# Side-chain changes in a minibinder against a DUF120 domain-containing protein

The target was a DUF120 domain-containing protein.

Target sequence: MGNFSYWIEKLRDHYLAKTGMILFPGTLNIRLETPYRLPERPMRLEGHEYGGTVSVNLVPCSIFGRPAFILRTDANEQGRGDHPWTIVEVATDIKLRDAFHLQDGDVVEIEVLQRMS

Starting binder sequence: MEVPLSLLDGKPENVAQFYKDYKKGKYKDLEVWIDKDGDKITYMIYVKYKGKEYLIWFTVDKDGNVISVDVFEKQ

A model of the two together, with the target as the first chain:
Amino acid sequence: MGNFSYWIEKLRDHYLAKTGMILFPGTLNIRLETPYRLPERPMRLEGHEYGGTVSVNLVPCSIFGRPAFILRTDANEQGRGDHPWTIVEVATDIKLRDAFHLQDGDVVEIEVLQRMS
Amino acid sequence: MEVPLSLLDGKPENVAQFYKDYKKGKYKDLEVWIDKDGDKITYMIYVKYKGKEYLIWFTVDKDGNVISVDVFEKQ
Repeated sequence: MGNFSYWIEKLRDHYLAKTGMILFPGTLNIRLETPYRLPERPMRLEGHEYGGTVSVNLVPCSIFGRPAFILRTDANEQGRGDHPWTIVEVATDIKLRDAFHLQDGDVVEIEVLQRMS
Repeated sequence: MEVPLSLLDGKPENVAQFYKDYKKGKYKDLEVWIDKDGDKITYMIYVKYKGKEYLIWFTVDKDGNVISVDVFEKQ
């Protein structure tokens, strides 16, 4: 279970306010062939919004045709987190691993949206 | 600029009219995220209606048809 499972559940209403989704408390970790760096202006949940100190970046993406979000803390983007930049953690309103019967090593595709305005 | 109420129903035909108007430049300053995947384009947009905010996801095929819509209300 990734580090986000506890925090997504604890901060359910804050993530609902940012995404309109009741996120499943867990992420699907996807290893990419090349490092992924966050765009200039991602969506954000700032630590002060929930009385904490950890800020999380959210980037809209699609997986299996489903709306989803890449979640990454500022610490992880700055190289002080649990994962290299080749790992993206994906959250949506269902448990992707169970819904799509995923196992370690399965190849999945993710489409990351780009901010146009 | 606020969007029409019909956009929030999640029906492709109402999103198709919105998309046509958007392409003509009707909706300025709209926050838009896109992904072009082959012949399909997926949009996620933030819209406001009567003080509430929504995230609307929709996909357009190569012929300009809206083939999927998902609407989420921010709380």

All structures and binding effects described here were predicted by computation, and none was measured in the laboratory.

## Round 1: E31K

E31K was expected to reduce affinity sharply relative to the starting design, which remained the baseline. Glu31, in a binder loop, had rested against target Arg115 and formed a salt bridge with it. With lysine there, the binder could not be placed reliably on the target, plausibly because an attraction had become a repulsion between positive charges.

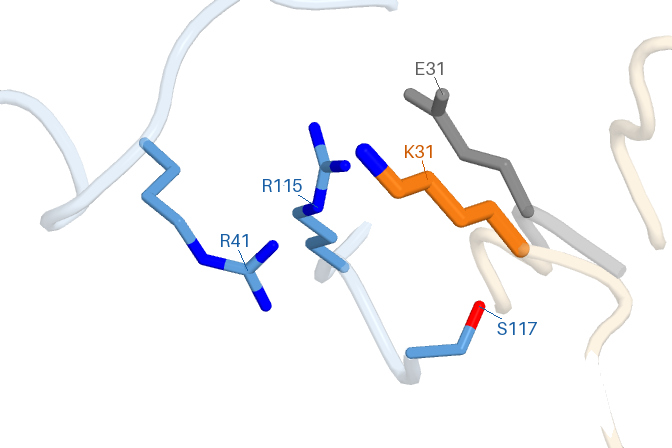
E31K overlaid on the baseline pose near target Arg41, Arg115 and Ser117, with the old side chain gray, the new one orange and target residues blue. In every panel, a dashed line is a polar contact in that particular model; the text counts only contacts that most of the models share.

## Round 2: W33T

W33T came out far behind in the prediction and was discarded. Trp33, on the binder's first strand, had contacted target Pro39, Pro60, Leu113, Gln114 and Arg115. The variant had no dependable binding pose, probably because threonine is too small to cover the surface spanned by an indole ring.

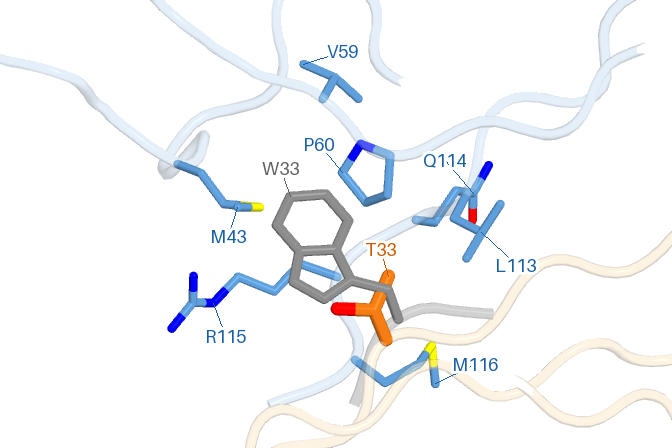
W33T overlaid on the baseline pose near target Pro60, Leu113, Gln114 and Arg115.

## Round 3: I34M/D37K

Predicted affinity increased greatly with I34M/D37K, which became the baseline. Both changes lay on the binder's first strand. Met34, like isoleucine, made a backbone hydrogen bond with target Gln114 and lay against target Met116. Asp37 had held a negative charge near target Glu111, whereas Lys37 contacted that residue and formed a salt bridge with target Glu109. Binder Asp35 and Met44 also gained contacts with target Val112 and Phe69, respectively. Better charge pairing is a likely contributor, although the two changes were not separated.

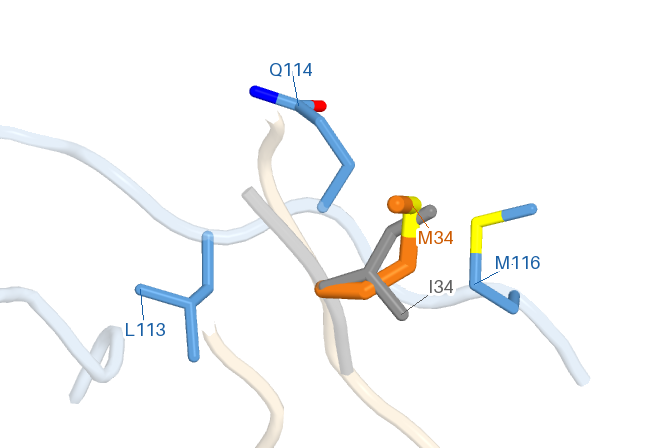
I34M beside target Leu113, Gln114 and Met116.

## Round 4: W33V/M44Y

The pair W33V/M44Y caused a large decrease in predicted affinity and was not kept. Binder Trp33 had covered a proline-rich patch including target Pro60, while Met44, on the second strand, had touched target Pro60 and Phe69. No reliable complex emerged. Valine may have left a gap, tyrosine may have crowded the interface, or both.

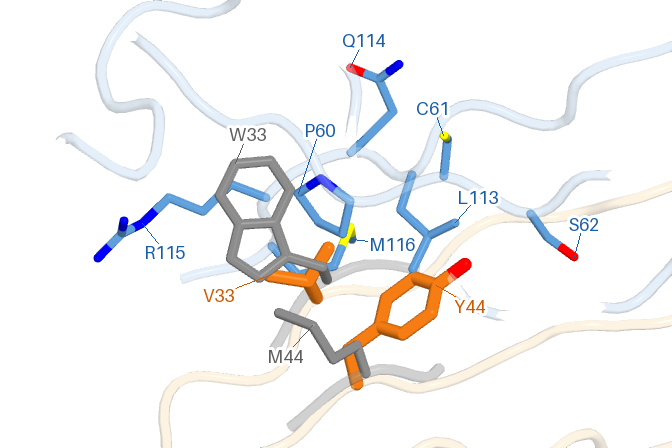
W33V/M44Y superimposed on the baseline pose near target Pro60, Cys61, Leu113 and Arg115.

## Round 5: D35H/F72Y

D35H/F72Y came out ahead in the prediction and was carried forward. On the binder's first strand, His35 kept the contacts with target Glu111, Val112 and Leu113, removed a negative charge beside Glu111 and added a hydrogen bond to the Val112 backbone. Binder Lys37 gained a salt bridge to target Glu111. On the fourth strand, Tyr72 met target Gly20, Met21 and Pro67, as phenylalanine had. The contacts pointed to His35, but this round alone could not assign credit.

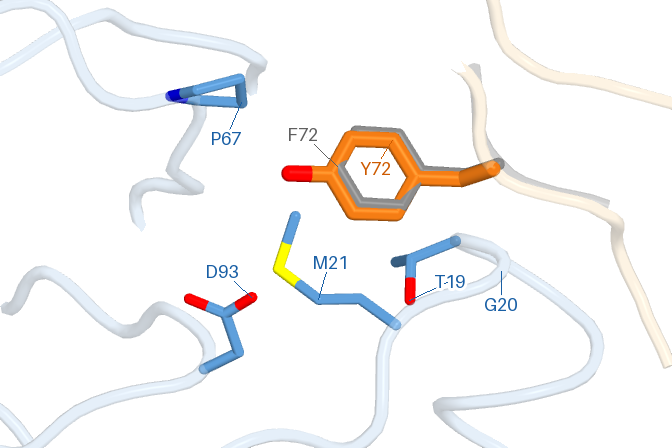
F72Y beside target Gly20, Met21 and Pro67.

## Round 6: T42S

With T42S, predicted affinity decreased steeply, and the baseline stood. Thr42, on the binder's second strand, had only grazed target Glu111 and Leu113. Serine made no persistent contact, and binder Asp70 lost its contact with target Pro67. These small differences did not explain so large an effect, though threonine's greater preference for strands may have mattered.

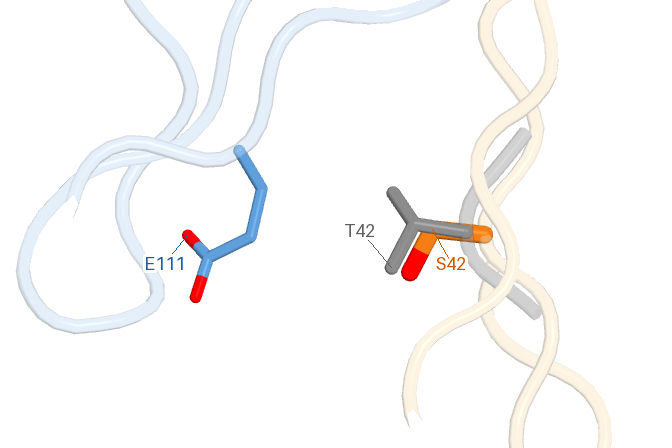
T42S near target Glu111.

## Round 7: Y72I

Y72I was expected to reduce affinity greatly and was set aside. Binder Tyr72 had reached target Gly20, Met21 and Pro67, of which isoleucine retained only Gly20. The lost contacts need not have been the cause, since isoleucine also branches next to the backbone and may have fitted this site awkwardly.

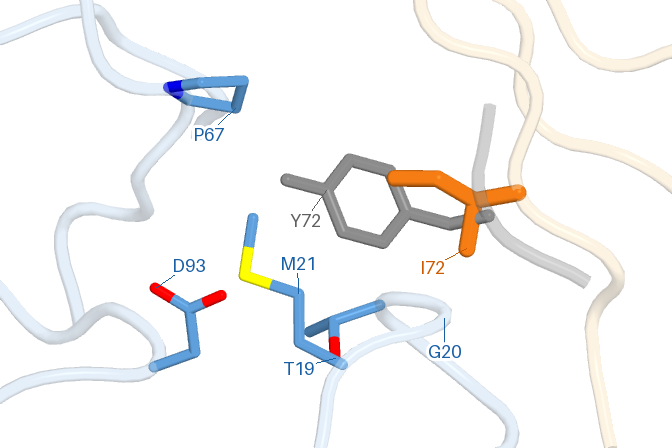
Y72I with target Gly20, Met21 and Pro67.

## Round 8: E31R/Y43A

The prediction put E31R/Y43A far behind the baseline, and neither change was kept. Binder Glu31 had paired with target Arg115, while Tyr43, on the second strand, had only brushed target Leu113. The variant lacked a well-defined pose. Arginine could have repelled Arg115, and removing the tyrosine ring could have weakened the binder's own fold.

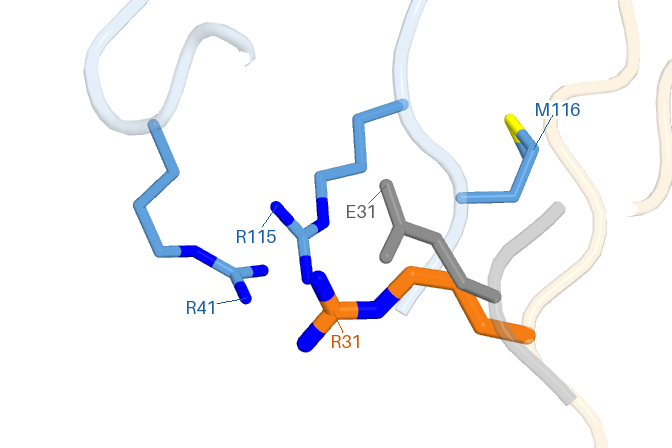
E31R overlaid on the baseline pose near target Arg41, Arg115 and Met116.

## Round 9: Y72L

Y72L left predicted affinity about the same, so tyrosine stayed. Of the tyrosine's partners, binder Leu72 kept only target Gly20, and binder Met44 lost target Phe69. Leucine and isoleucine thus touched the same residue with very different outcomes, suggesting that side-chain shape mattered more here than reaching target Met21 and Pro67.

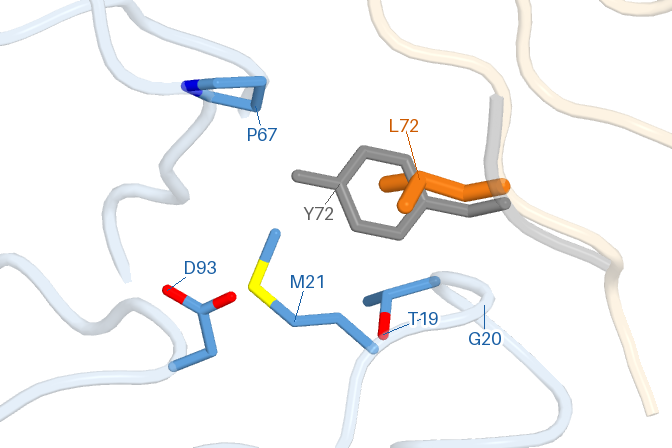
Y72L beside target Gly20, Met21 and Pro67.

## Round 10: K74A

K74A was expected to enhance affinity and entered the baseline. Lys74, in the binder's C-terminal loop, had lain against target Ala17 and Lys18, whereas alanine only skimmed target Leu16, Ala17 and Gly20. Binder Met44 and Gln75 lost their contacts with target Phe69 and Leu16, respectively. Removing a positive charge near target Lys18 may have outweighed the lost packing.

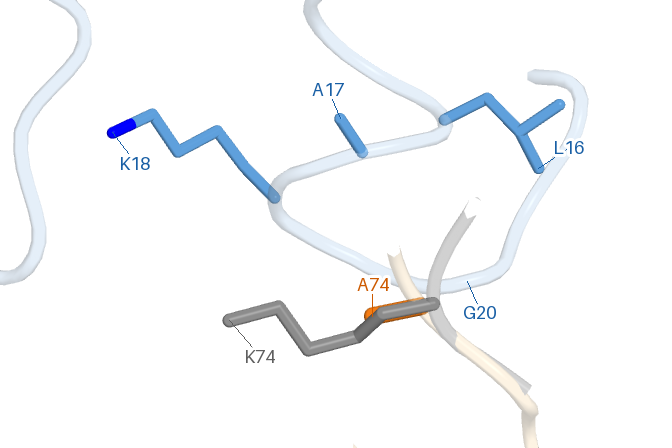
K74A near target Leu16, Ala17, Lys18 and Gly20.

## Round 11: W57V

Predicted affinity decreased sharply with W57V, which was dropped. Trp57, on the binder's third strand, had covered target Pro60, Cys61, Pro67, Phe69 and Leu113. The variant could not be positioned with confidence. Valine is also hydrophobic, but was presumably too small for this broad nonpolar patch.

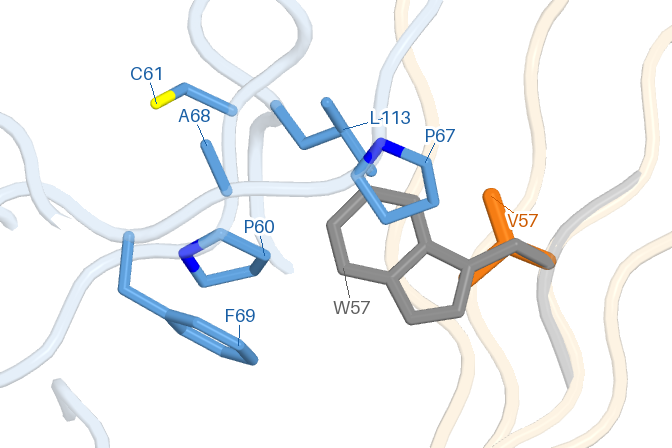
W57V superimposed on the baseline pose near target Pro60, Cys61, Pro67, Phe69 and Leu113.

## Round 12: A74L

A74L came out ahead in the prediction and became the baseline. Where alanine had made only glancing contacts, binder Leu74 settled against Thr19 in a target helix. Binder Met44 regained target Phe69, and binder Gln75 regained target Leu16. Leucine appeared to restore packing without bringing back the charge of lysine.

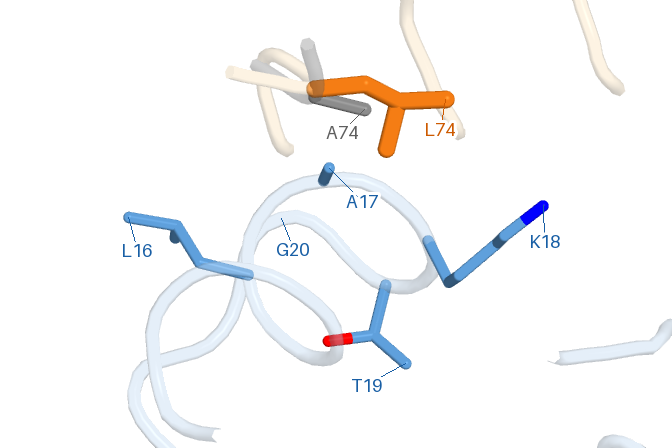
A74L beside target Leu16, Thr19 and Gly20.

## Round 13: M34L/Q75F

M34L/Q75F finished roughly level in the prediction and was not adopted. Binder Leu34 preserved the backbone hydrogen bond to target Gln114 and the contact with Met116. The binder's terminal Phe75 touched target Leu16, as glutamine had. Binder His35 and Lys37 lost packing against target Val112 and Glu109, respectively. Both changes seemed tolerable, although opposing effects could have cancelled.

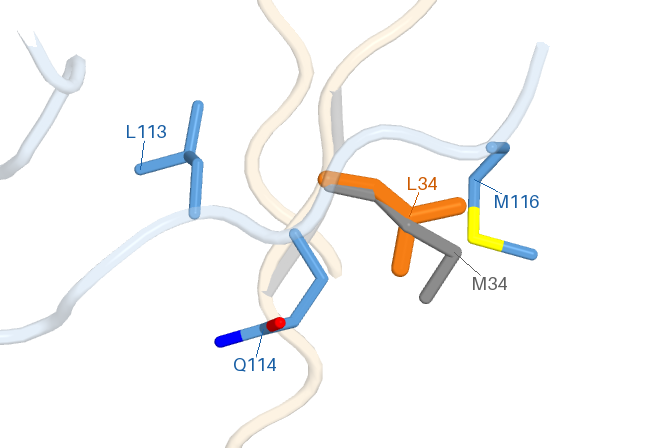
M34L with target Leu113, Gln114 and Met116.

## Round 14: M34I/W57F

M34I/W57F was expected to reduce affinity substantially, leaving the baseline in place. Binder Ile34 kept the contacts of methionine. Phe57 held target Pro60, Pro67 and Phe69 but no longer reached Cys61 or Leu113. Target Phe69 gained binder Leu55 as a partner and lost Met44, while binder Lys37 lost packing against target Glu111. The smaller ring may have been costly, but Met34 had been part of the gain in round 3, so its reversal could also have contributed.

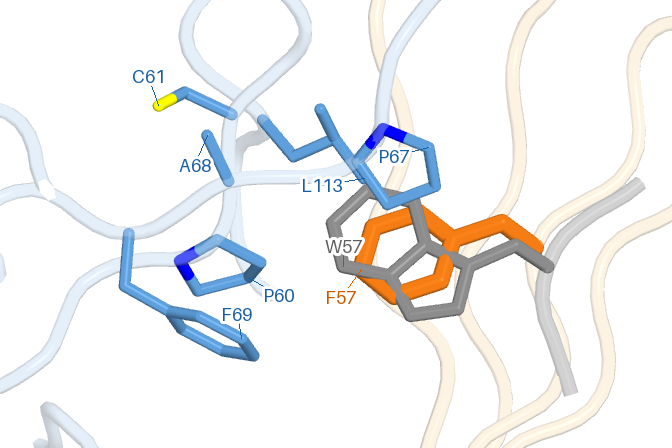
W57F among target Pro60, Cys61, Pro67, Phe69 and Leu113.

## Round 15: E73D/L74Y

E73D/L74Y fell far behind in the prediction and was discarded. Position 73, on the binder's fourth strand, grazed target Gly20 with either side chain. Tyr74 gave up the packing against target Thr19 for faint contacts with Leu16 and Gly20, and binder Gln75 lost target Leu16. Tyrosine may have been too bulky, or aspartate may have destabilized the strand.

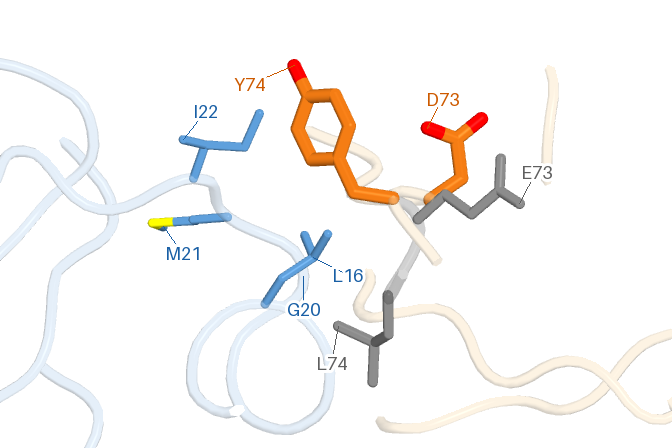
E73D/L74Y near target Leu16, Gly20 and Met21, with the baseline binder overlaid on the new pose.

## Round 16: L30F

Predicted affinity decreased with L30F, so leucine was retained. Either residue at this binder loop position made a backbone hydrogen bond to target Ser117, and the contacts offered no explanation for the loss.

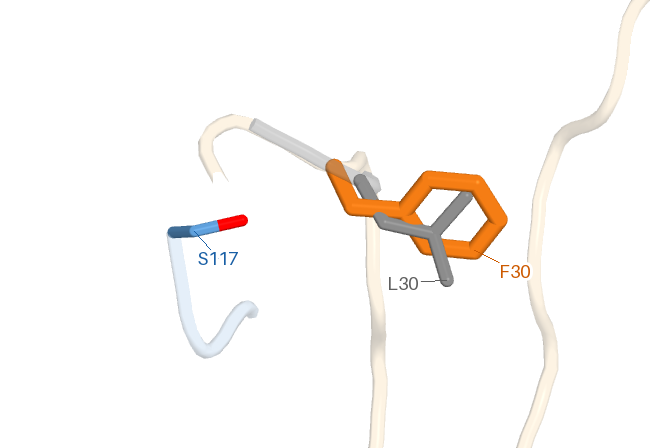
L30F beside target Ser117.

## Round 17: K37I

K37I came out behind in the prediction and was not kept. Binder Lys37 had formed salt bridges with target Glu109 and Glu111, whereas isoleucine merely rested against Glu111. This suggested that a positive charge suited the acidic patch better than nonpolar contact alone.

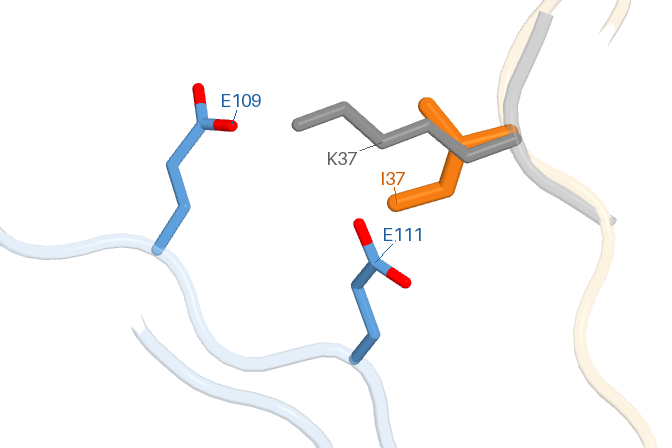
K37I near target Glu109 and Glu111.

## Round 18: Y72F

Y72F left predicted affinity essentially unchanged, and the baseline kept tyrosine. Both rings contacted target Gly20, Met21 and Pro67. The hydroxyl group therefore seemed dispensable, implying that D35H had supplied most of the gain in round 5.

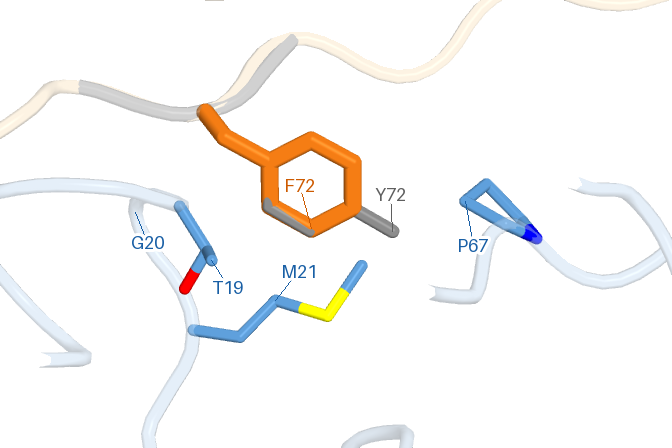
Y72F with target Gly20, Met21 and Pro67.

## Final design and target preferences

The best design was the baseline from round 12, carrying I34M/D35H/D37K/F72Y/K74L. It came out far ahead of the start in the prediction, with a confidently modelled interface.

Final binder sequence: MEVPLSLLDGKPENVAQFYKDYKKGKYKDLEVWMHKKGDKITYMIYVKYKGKEYLIWFTVDKDGNVISVDVYELQ

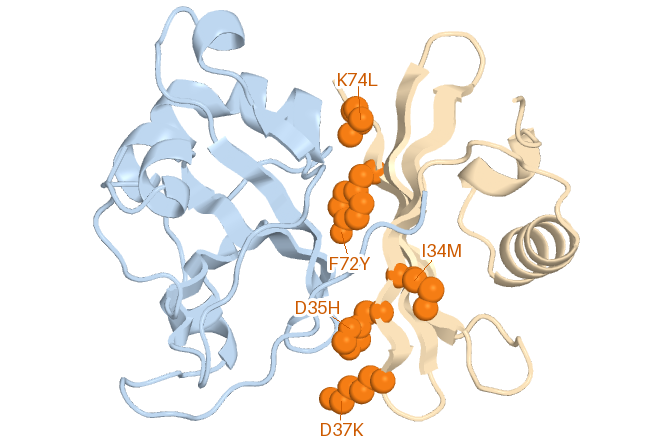
The final complex, with the target pale blue, the binder pale orange and the side chains that differ from the start as orange spheres.

The predictions favored a binder whose first strand paired with the target's C-terminal segment, through backbone hydrogen bonds from Val32 and Met34 to target Met116 and Gln114. Binder Trp33 and Trp57 covered the largely nonpolar surface around target Pro60 and Leu113, alongside binder Met44. Every variant that shrank either tryptophan fell far behind.

They also favored complementary charges: binder Glu31 opposite target Arg115, binder Lys37 by target Glu109 and Glu111, and histidine over aspartate at binder position 35. Leucine was the best residue tried at binder position 74, while position 72 accepted tyrosine, phenylalanine or leucine. On the binder, the predictions argued against a positive charge at 31 or 74, isoleucine at 37 or 72, phenylalanine at 30, and serine in place of Thr42, despite that residue's slight contact with the target.